The target was nitrogen regulatory protein P-II from the Terrabacteria group.

Target sequence: MKKIEAIIRPIRLEIVKAALADAGITGMTASDVRGSGRPNEERSPFFRGSEYIIYLSPKLKLEVVVRDEDVDLAIEVILENARTGEEGDGKIFVLPIAGAERIRTGETGDAVL

Starting antibody Fv, numbered sequentially along each chain: VH: QVQLVQSGAEVKKPGSSVKVSCKASGGSIGIDRISWVRQAPGQGLEWMGWIWRSFGLENYAQKFQGRVIITADESSNTAYMELNSLKSEDTAVYYCAKSTGYDPGDSSRSYAGILEIWGQGTMVTVSS VL: DIVLTQTPLSLPVSLGDQASISCRSSQSVPPSNDKFAPHWYLQKPGQSPKLLIYKTSNRYSGVPDRFSGSGSGTDFTLKISRVEAEDLGVYFCSQRSRGGRVTFGAGTKLELK

Predicted starting complex, target first:
Amino acid sequence: MKKIEAIIRPIRLEIVKAALADAGITGMTASDVRGSGRPNEERSPFFRGSEYIIYLSPKLKLEVVVRDEDVDLAIEVILENARTGEEGDGKIFVLPIAGAERIRTGETGDAVL
Amino acid sequence: QVQLVQSGAEVKKPGSSVKVSCKASGGSIGIDRISWVRQAPGQGLEWMGWIWRSFGLENYAQKFQGRVIITADESSNTAYMELNSLKSEDTAVYYCAKSTGYDPGDSSRSYAGILEIWGQGTMVTVSS
Amino acid sequence: DIVLTQTPLSLPVSLGDQASISCRSSQSVPPSNDKFAPHWYLQKPGQSPKLLIYKTSNRYSGVPDRFSGSGSGTDFTLKISRVEAEDLGVYFCSQRSRGGRVTFGAGTKLELK
């Protein structure tokens, strides 16, 4: 069991969501966040050695927990449907899950998926 | 242009191991996702497994589970396939193969299981 | 694992003939989910396999338009409208299962009569 955390463009949410569902991956959580990528460090000459400003822009965080066997499929679906080829497309992280339990029933592990 | 260049042919005895290398060159494409496929003389293609190194993922065909280890070294841009406990039926040409990600200049896209780029193959002969 | 059954196993032709190769899968591919759609490869004598068609019907870069792929469900077909000498060799279909395992068909040898 792994957690996939994808930071994507907000406008891409609906296509990524639909594509995940088409692949049989329906359990997901989305949140509106702010994020930055690699800052542009080129400055006009007036700002030599001055402020380093990080701008946080609107992003969408998509969280998907899947069985180990579905991790590669989920990553592929997100990459294909979130990518535009332009700077700011975001990132995907894969995190191990130490444990999972369904609050209502007490089911554990992959049974909660 | 991405190329996969494999190590040279090997002759092995039964019960030994072989480790075939596969180096990617010709661009910024790493060896992060690599598949291995073999072909016995006069036979069809047989998928052995793949890795996706950056995410710590791997998958092996049931036939090879426990005998095959696929690894990659990012610093040398080289993947490896090690096959242990060799038998005469392991005599085959061994191919590395990979897919590429989305290319904005090419509307075609590659997925896991689509093997776009193939190495030249490595003949492994297992005989007593 | 998926079983891919190719027919015929040998296909004798004359240059200029139309050729048709079948691949039948034990795994049905829904129309809405191309993640499990099959692919086609050509292996010429003494060469590595080369990708021809991906996801049922998409020609890979540099593949002539005399090659076409079609199919749905469990039945898939590769057609060559006019066989040329460079088309001779062994054709393999391939498919990915859920869980990321890959299967090849046994191959179809396209050869001169």

All structures and binding changes described here were computed predictions, not measurements.

The first variant combined heavy-chain W52F and Y102W, and predicted binding was reduced. Trp52 had lain across target Asp72, Ile75, Glu76 and Leu79, whereas the smaller phenylalanine only grazed Ile75. Tryptophan at 102 did not keep the tyrosine's contact with target Arg83. Either loss could have mattered, and the starting design remained the template.

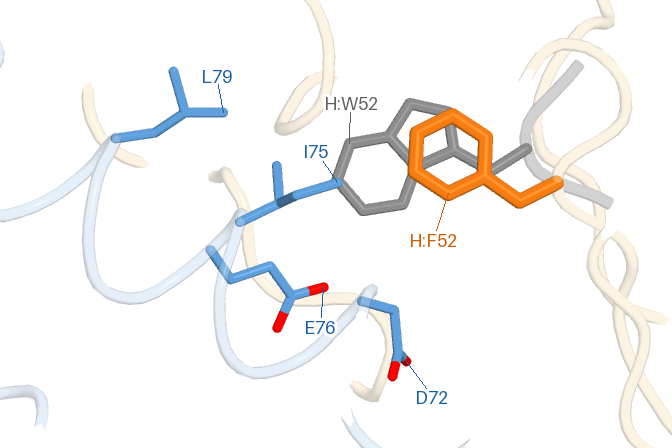
Heavy-chain W52F beside target Asp72, Ile75, Glu76 and Leu79, with the old side chain gray, the new one orange and target residues blue. Only one of the repeated predictions is pictured each time, with dashes for its possible hydrogen bonds; the discussion ignores those that don't recur across predictions.

Heavy-chain F55R with light-chain R98N made a much poorer predicted binder. Phe55 had rested on target Ile75 and Val94, a nonpolar surface ill suited to a charged side chain. Arg98 had formed a salt bridge with target Asp70 and a hydrogen bond to the backbone of Ala23. The variant could not be placed reliably on the target, so its contacts were unknown.

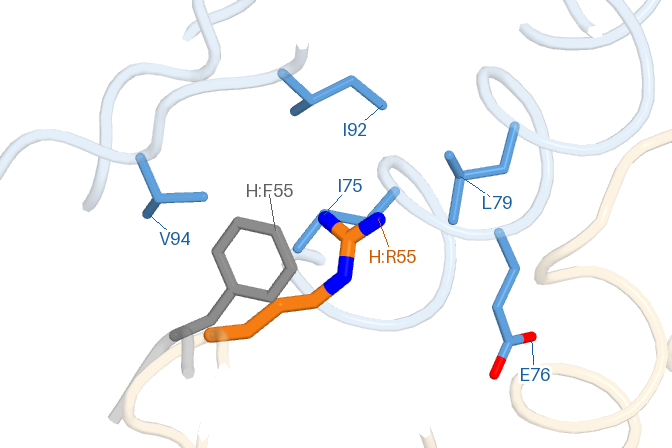
Heavy-chain F55R, overlaid on the template's pose, near target Ile75, Ile92 and Val94.

Predicted binding was essentially unchanged by heavy-chain R109K and light-chain K35M. Arg109 had paired with target Glu80 and hydrogen-bonded to the backbone there, but lysine found no lasting partner. Met35 touched target Glu76, giving up Lys35's packing on Leu73 and Val77 and its salt bridge to Glu80. These ion pairs apparently contributed little on balance, and the template was retained.

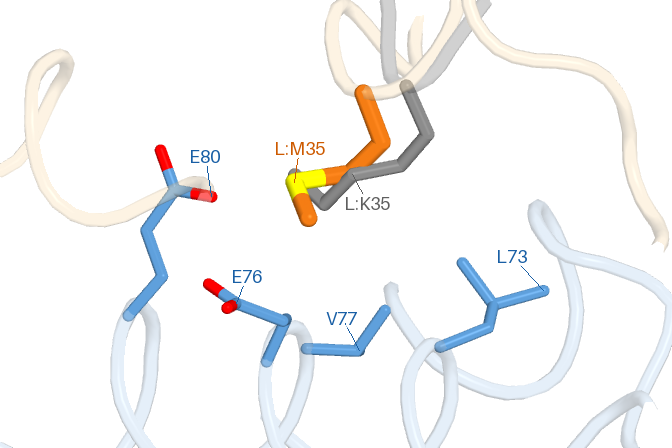
Light-chain K35M among target Leu73, Glu76, Val77 and Glu80.

With heavy-chain R33K and G105D, the modelled interaction got stronger. Arg33 had paired with target Glu76 alone, while lysine bridged Asp72 and Glu76 and also packed against Asp72. These acids lay a helical turn apart, where a single ammonium group could serve both. Position 105 made no stable contact before or after, although heavy-chain Tyr111 now packed on target Glu76 and Leu79 and hydrogen-bonded to Arg83. Lys33 offered the more direct explanation, but Asp105 might have influenced its loop. This variant became the template.

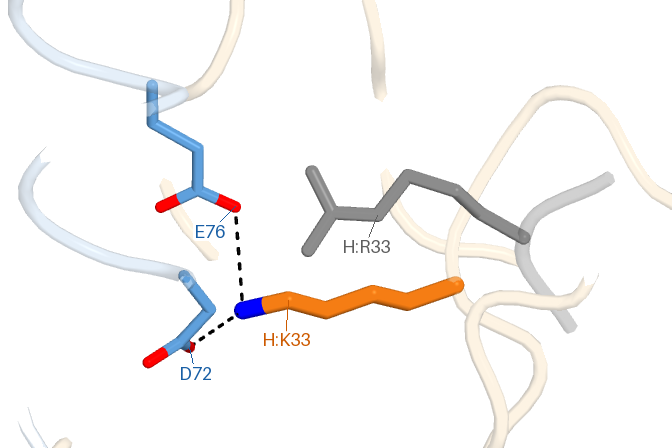
Heavy-chain R33K with target Asp72 and Glu76.

Heavy-chain L57Y and Y111S were predicted to impair binding severely. Leu57 had fitted against target Val71 and Asp72, and the larger tyrosine met Val71 and Lys2 instead. Serine at 111 lost the ring's packing along target Glu76, Leu79 and Glu80, as well as the hydrogen bond to Arg83. Altered fit at one position and lost surface at the other were both plausible causes.

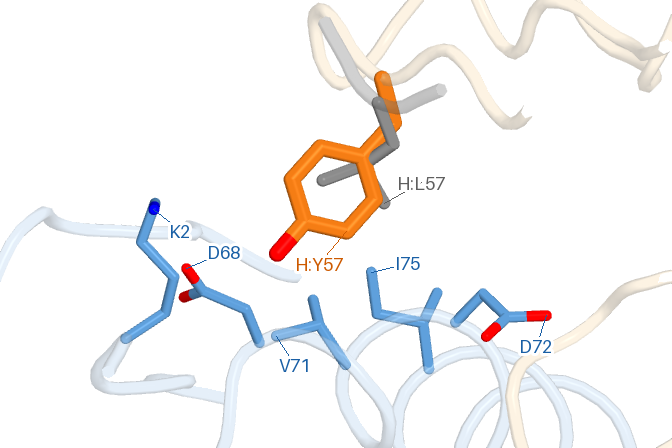
Heavy-chain L57Y near target Lys2, Val71, Asp72 and Ile75.

Light-chain N33L and F36Y left predicted binding about where it was. Leu33 exchanged a hydrogen bond to the backbone of target Asp22 for packing on Ala23, and Tyr36 only brushed Leu73, on which the phenylalanine had rested. The salt bridge from light-chain Lys55 to target Glu80 also disappeared. This part of the interface seemed tolerant, but neither mutation was kept.

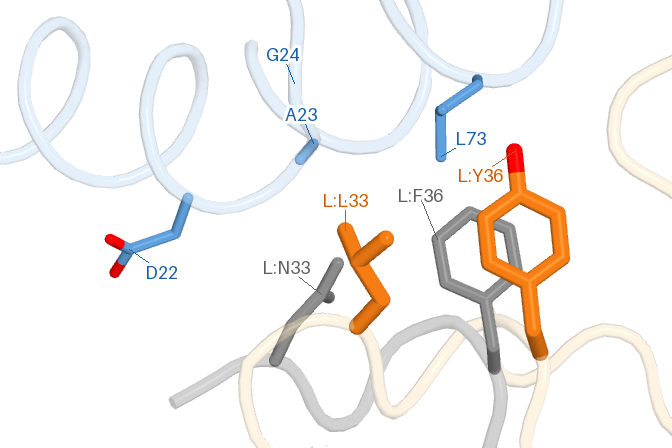
Light-chain N33L and F36Y beside target Asp22, Ala23, Gly24 and Leu73.

Predicted binding was far weaker after heavy-chain F55G and L57E, and no dependable pose emerged. Glycine removed the ring that covered target Ile75, Ile92 and Val94. Glutamate put a negative charge where leucine had touched target Val71 and Asp72. Lost hydrophobic contact and charge repulsion were reasonable suspects, though neither could be confirmed without a pose.

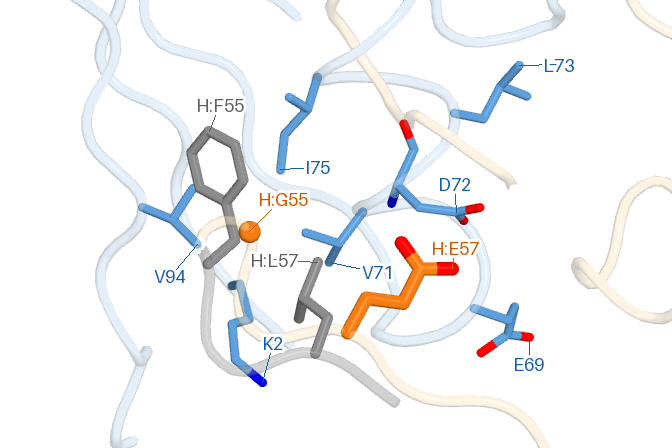
Heavy-chain F55G and L57E, overlaid on the template's pose, near target Val71, Asp72, Ile75 and Val94.

The variant carrying heavy-chain S28F and P104Y showed no appreciable change in predicted binding. Position 28 stayed clear of the target. Tyr104, unlike the proline, packed against target Arg83 and hydrogen-bonded to it. The added contact with this loop residue brought no net benefit, so the template stood.

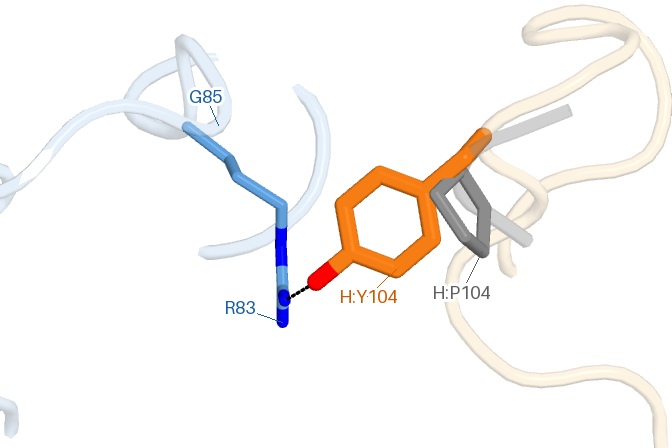
Heavy-chain P104Y near target Arg83 and Gly85.

Heavy-chain A112I together with light-chain G100S improved predicted binding. Gly100 had only skimmed target Glu69 and Asp72, whereas serine hydrogen-bonded to Asp72, a natural role for a small neutral donor beside a carboxylate. Ile112, like the alanine, had no persistent contact. Elsewhere, heavy-chain Trp52 gained packing on target Leu79, and heavy-chain Arg109 took over contact with target Arg83 from Tyr102 and Tyr111 of the same loop. The serine's bond might have explained the gain, but an indirect effect of isoleucine was also possible. Both mutations entered the template.

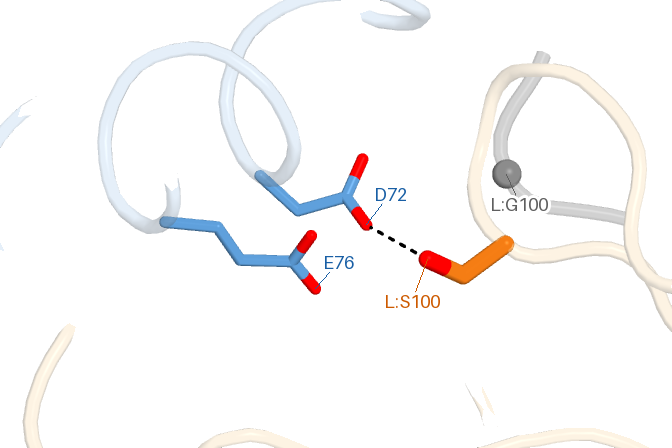
Light-chain G100S beside target Asp72 and Glu76.

The modelled interaction got much weaker with heavy-chain S110A and light-chain S100E. Ala110 packed on target Glu80, which the serine had scarcely reached. Glu100 made new contacts with target Leu73, but it replaced the hydrogen bond to Asp72 with a negative charge close to both Asp72 and Glu76, and the binder shifted on the target. Repulsion from these acids probably outweighed the added packing.

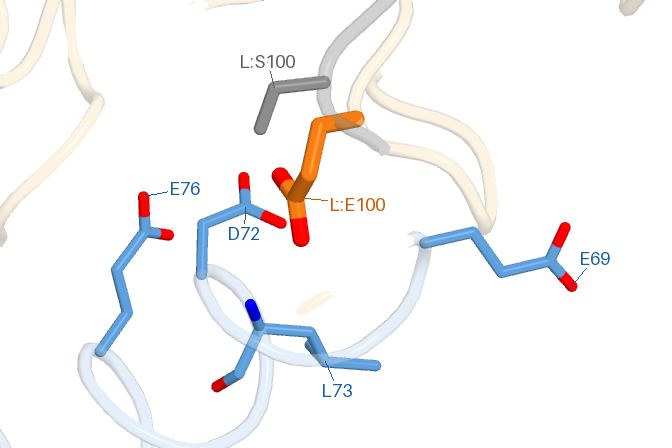
Light-chain S100E among target Glu69, Asp72, Leu73 and Glu76.

Heavy-chain L57M and Y111W also gave a far poorer predicted binder. Methionine touched target Val71 and Asp72, where the template's leucine touched Val71 and Lys2. Trp111 kept the contact with target Glu76 and a backbone hydrogen bond to Glu80, but no longer packed on Leu79 or Glu80. Light-chain Gly99 lost its backbone hydrogen bond with target Glu69. These modest changes did not fully account for so large a drop.

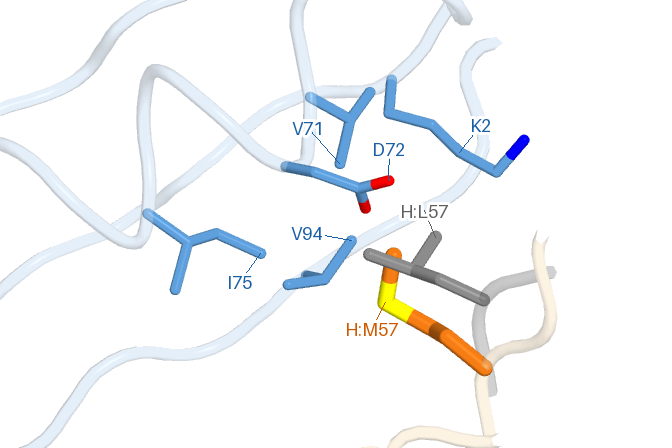
Heavy-chain L57M near target Lys2, Val71, Asp72 and Ile75.

Pairing heavy-chain F55L with Y111E sharply reduced predicted binding. Leu55 reached target Ile75 but not Ile92 or Val94, suggesting that hydrophobicity without the ring's breadth was insufficient. Glu111 brought its charge close to target Glu76 and Glu80. Heavy-chain Lys33 also lost its hold on target Asp72, so poorer packing and poorer electrostatics could both have contributed.

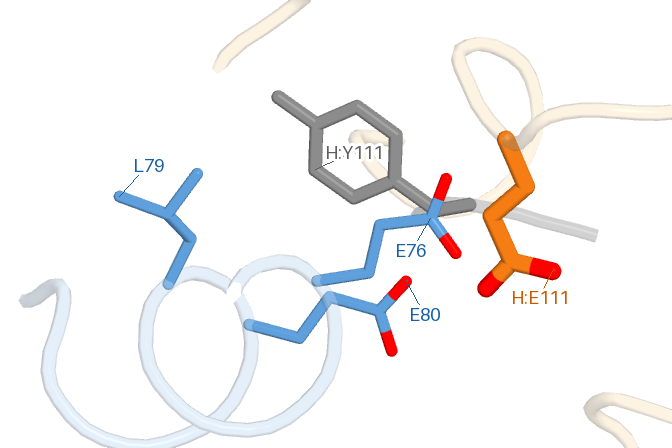
Heavy-chain Y111E beside target Glu76, Leu79 and Glu80.

Heavy-chain Y111R and light-chain G99L had little effect on predicted binding and were not adopted. Arg111 made no stable contact despite the nearby acids, while heavy-chain Tyr102 picked up packing on target Arg83 and Gly85. Leu99 packed on target Glu69 in place of glycine's backbone hydrogen bond. Tyr111 was therefore dispensable in this combination, which cautioned against blaming earlier losses simply on the removal of its ring.

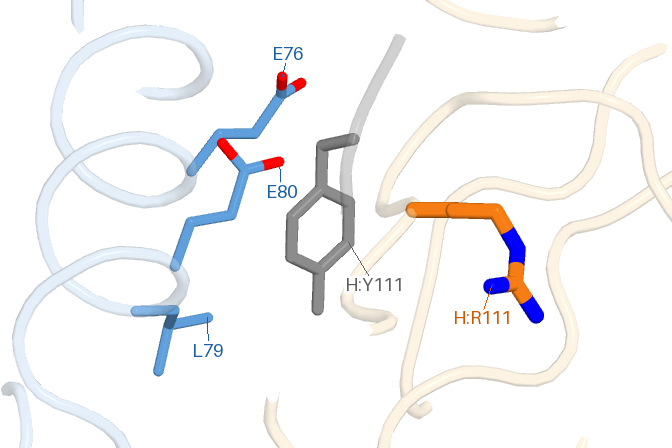
Heavy-chain Y111R near target Glu76, Leu79 and Glu80.

For heavy-chain F55Y with Y111W, predicted binding was markedly weaker. Tyr55 retained target Ile75 and Val94 but lost Ile92, perhaps because its hydroxyl suited the nonpolar patch poorly. Trp111 made only a backbone hydrogen bond to target Glu76, and heavy-chain Trp52 lost contact with target Leu79. Y111W had now appeared in two strongly impaired variants, so it was as much a suspect as F55Y.

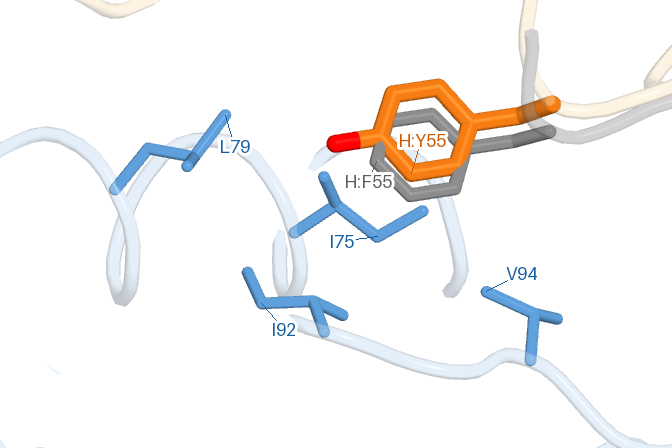
Heavy-chain F55Y against target Ile75, Leu79, Ile92 and Val94.

Heavy-chain G101Y and P104G produced a better predicted binder. Gly101 had made no lasting contact, whereas tyrosine packed on target Leu79 and formed a backbone hydrogen bond to Arg83. Gly104, like the proline, stayed off the target, but might have let the loop rearrange. Heavy-chain Ile112 now packed on target Glu76 and Leu79 as heavy-chain Tyr111 withdrew from them. Better coverage of the hydrophobic leucine was a likely source of the gain, and the pair was carried forward as the new template.

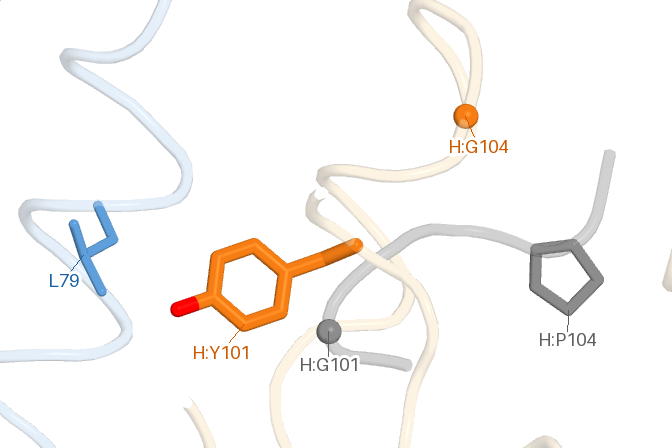
Heavy-chain G101Y and P104G with target Leu79.

Heavy-chain W50N and I112R weakened the modelled interaction. Asn50 lost the tryptophan's packing on target Asp72, and heavy-chain Lys33 and Leu57 stopped packing there too. Arg112 gained a salt bridge to target Glu80 but gave up isoleucine's packing along Glu76, Leu79 and Glu80. The new ion pair apparently did not make up for the lost surface.

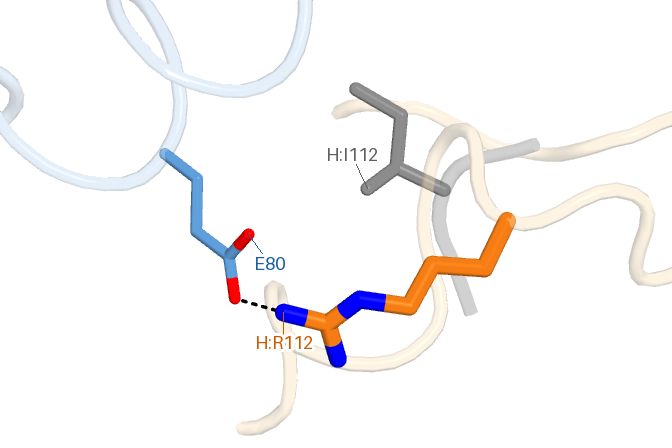
Heavy-chain I112R beside target Glu80, with the template overlaid on the variant's pose.

Heavy-chain K33P and S110K were predicted to impair binding greatly. Proline removed the salt bridges to target Asp72 and Glu76, and Lys110 found no steady partner where serine had grazed Glu80. Heavy-chain Ile112 also moved off target Leu79 and Glu80. The result was consistent with a need for positive charge at 33, although proline could also have distorted the backbone and Lys110 was not tested separately.

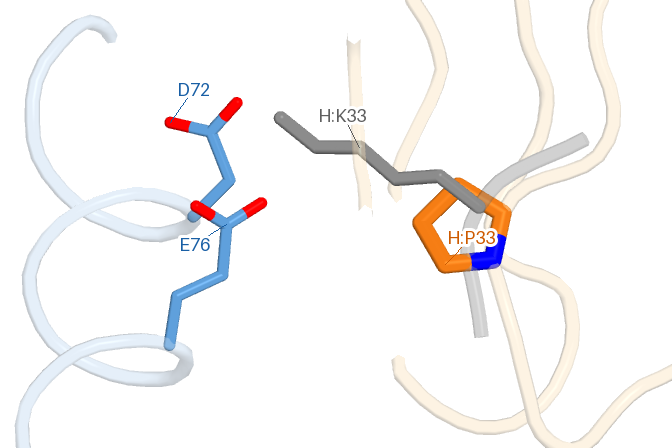
Heavy-chain K33P near target Asp72 and Glu76.

The best design was thus the template containing heavy-chain R33K, G101Y, P104G, G105D and A112I and light-chain G100S. It was a far better predicted binder than the starting Fv, with a confidently modelled interface.

Final sequence: VH: QVQLVQSGAEVKKPGSSVKVSCKASGGSIGIDKISWVRQAPGQGLEWMGWIWRSFGLENYAQKFQGRVIITADESSNTAYMELNSLKSEDTAVYYCAKSTYYDGDDSSRSYIGILEIWGQGTMVTVSS VL: DIVLTQTPLSLPVSLGDQASISCRSSQSVPPSNDKFAPHWYLQKPGQSPKLLIYKTSNRYSGVPDRFSGSGSGTDFTLKISRVEAEDLGVYFCSQRSRGSRVTFGAGTKLELK

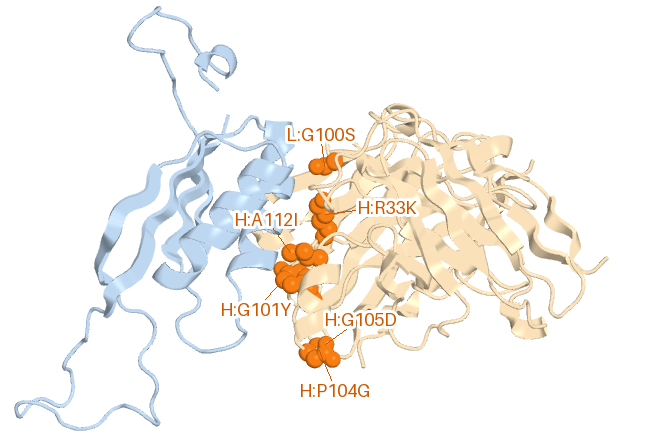
The final complex, with the target pale blue, the binder pale orange and the side chains that differ from the start as orange spheres.

The predictions favored a binder that answered the target's acidic helix with well-placed positive charges and hydrogen-bond donors. Target Asp72 and Glu76 were central, met by heavy-chain Lys33 and light-chain Arg96, with the small, neutral light-chain Ser100 bonding to Asp72. Salt bridges to target Glu80 appeared less important, as did light-chain contacts around target Asp22 and Leu73.

The predictions also favored close nonpolar packing from the heavy chain: Trp50 and Trp52 along the helix, Leu57 on target Val71, Phe55 across target Ile75, Ile92 and Val94, and Tyr101 and Ile112 over target Leu79. Every variant that replaced Phe55 or Leu57 had much weaker predicted binding, even with a similar side chain, although mutations always came in pairs and no single one was isolated. The changes to avoid were smaller or more polar residues at these packing positions, tryptophan at heavy-chain 111, loss of the charge at heavy-chain 33, and acidic side chains facing target Asp72, Glu76 or Glu80.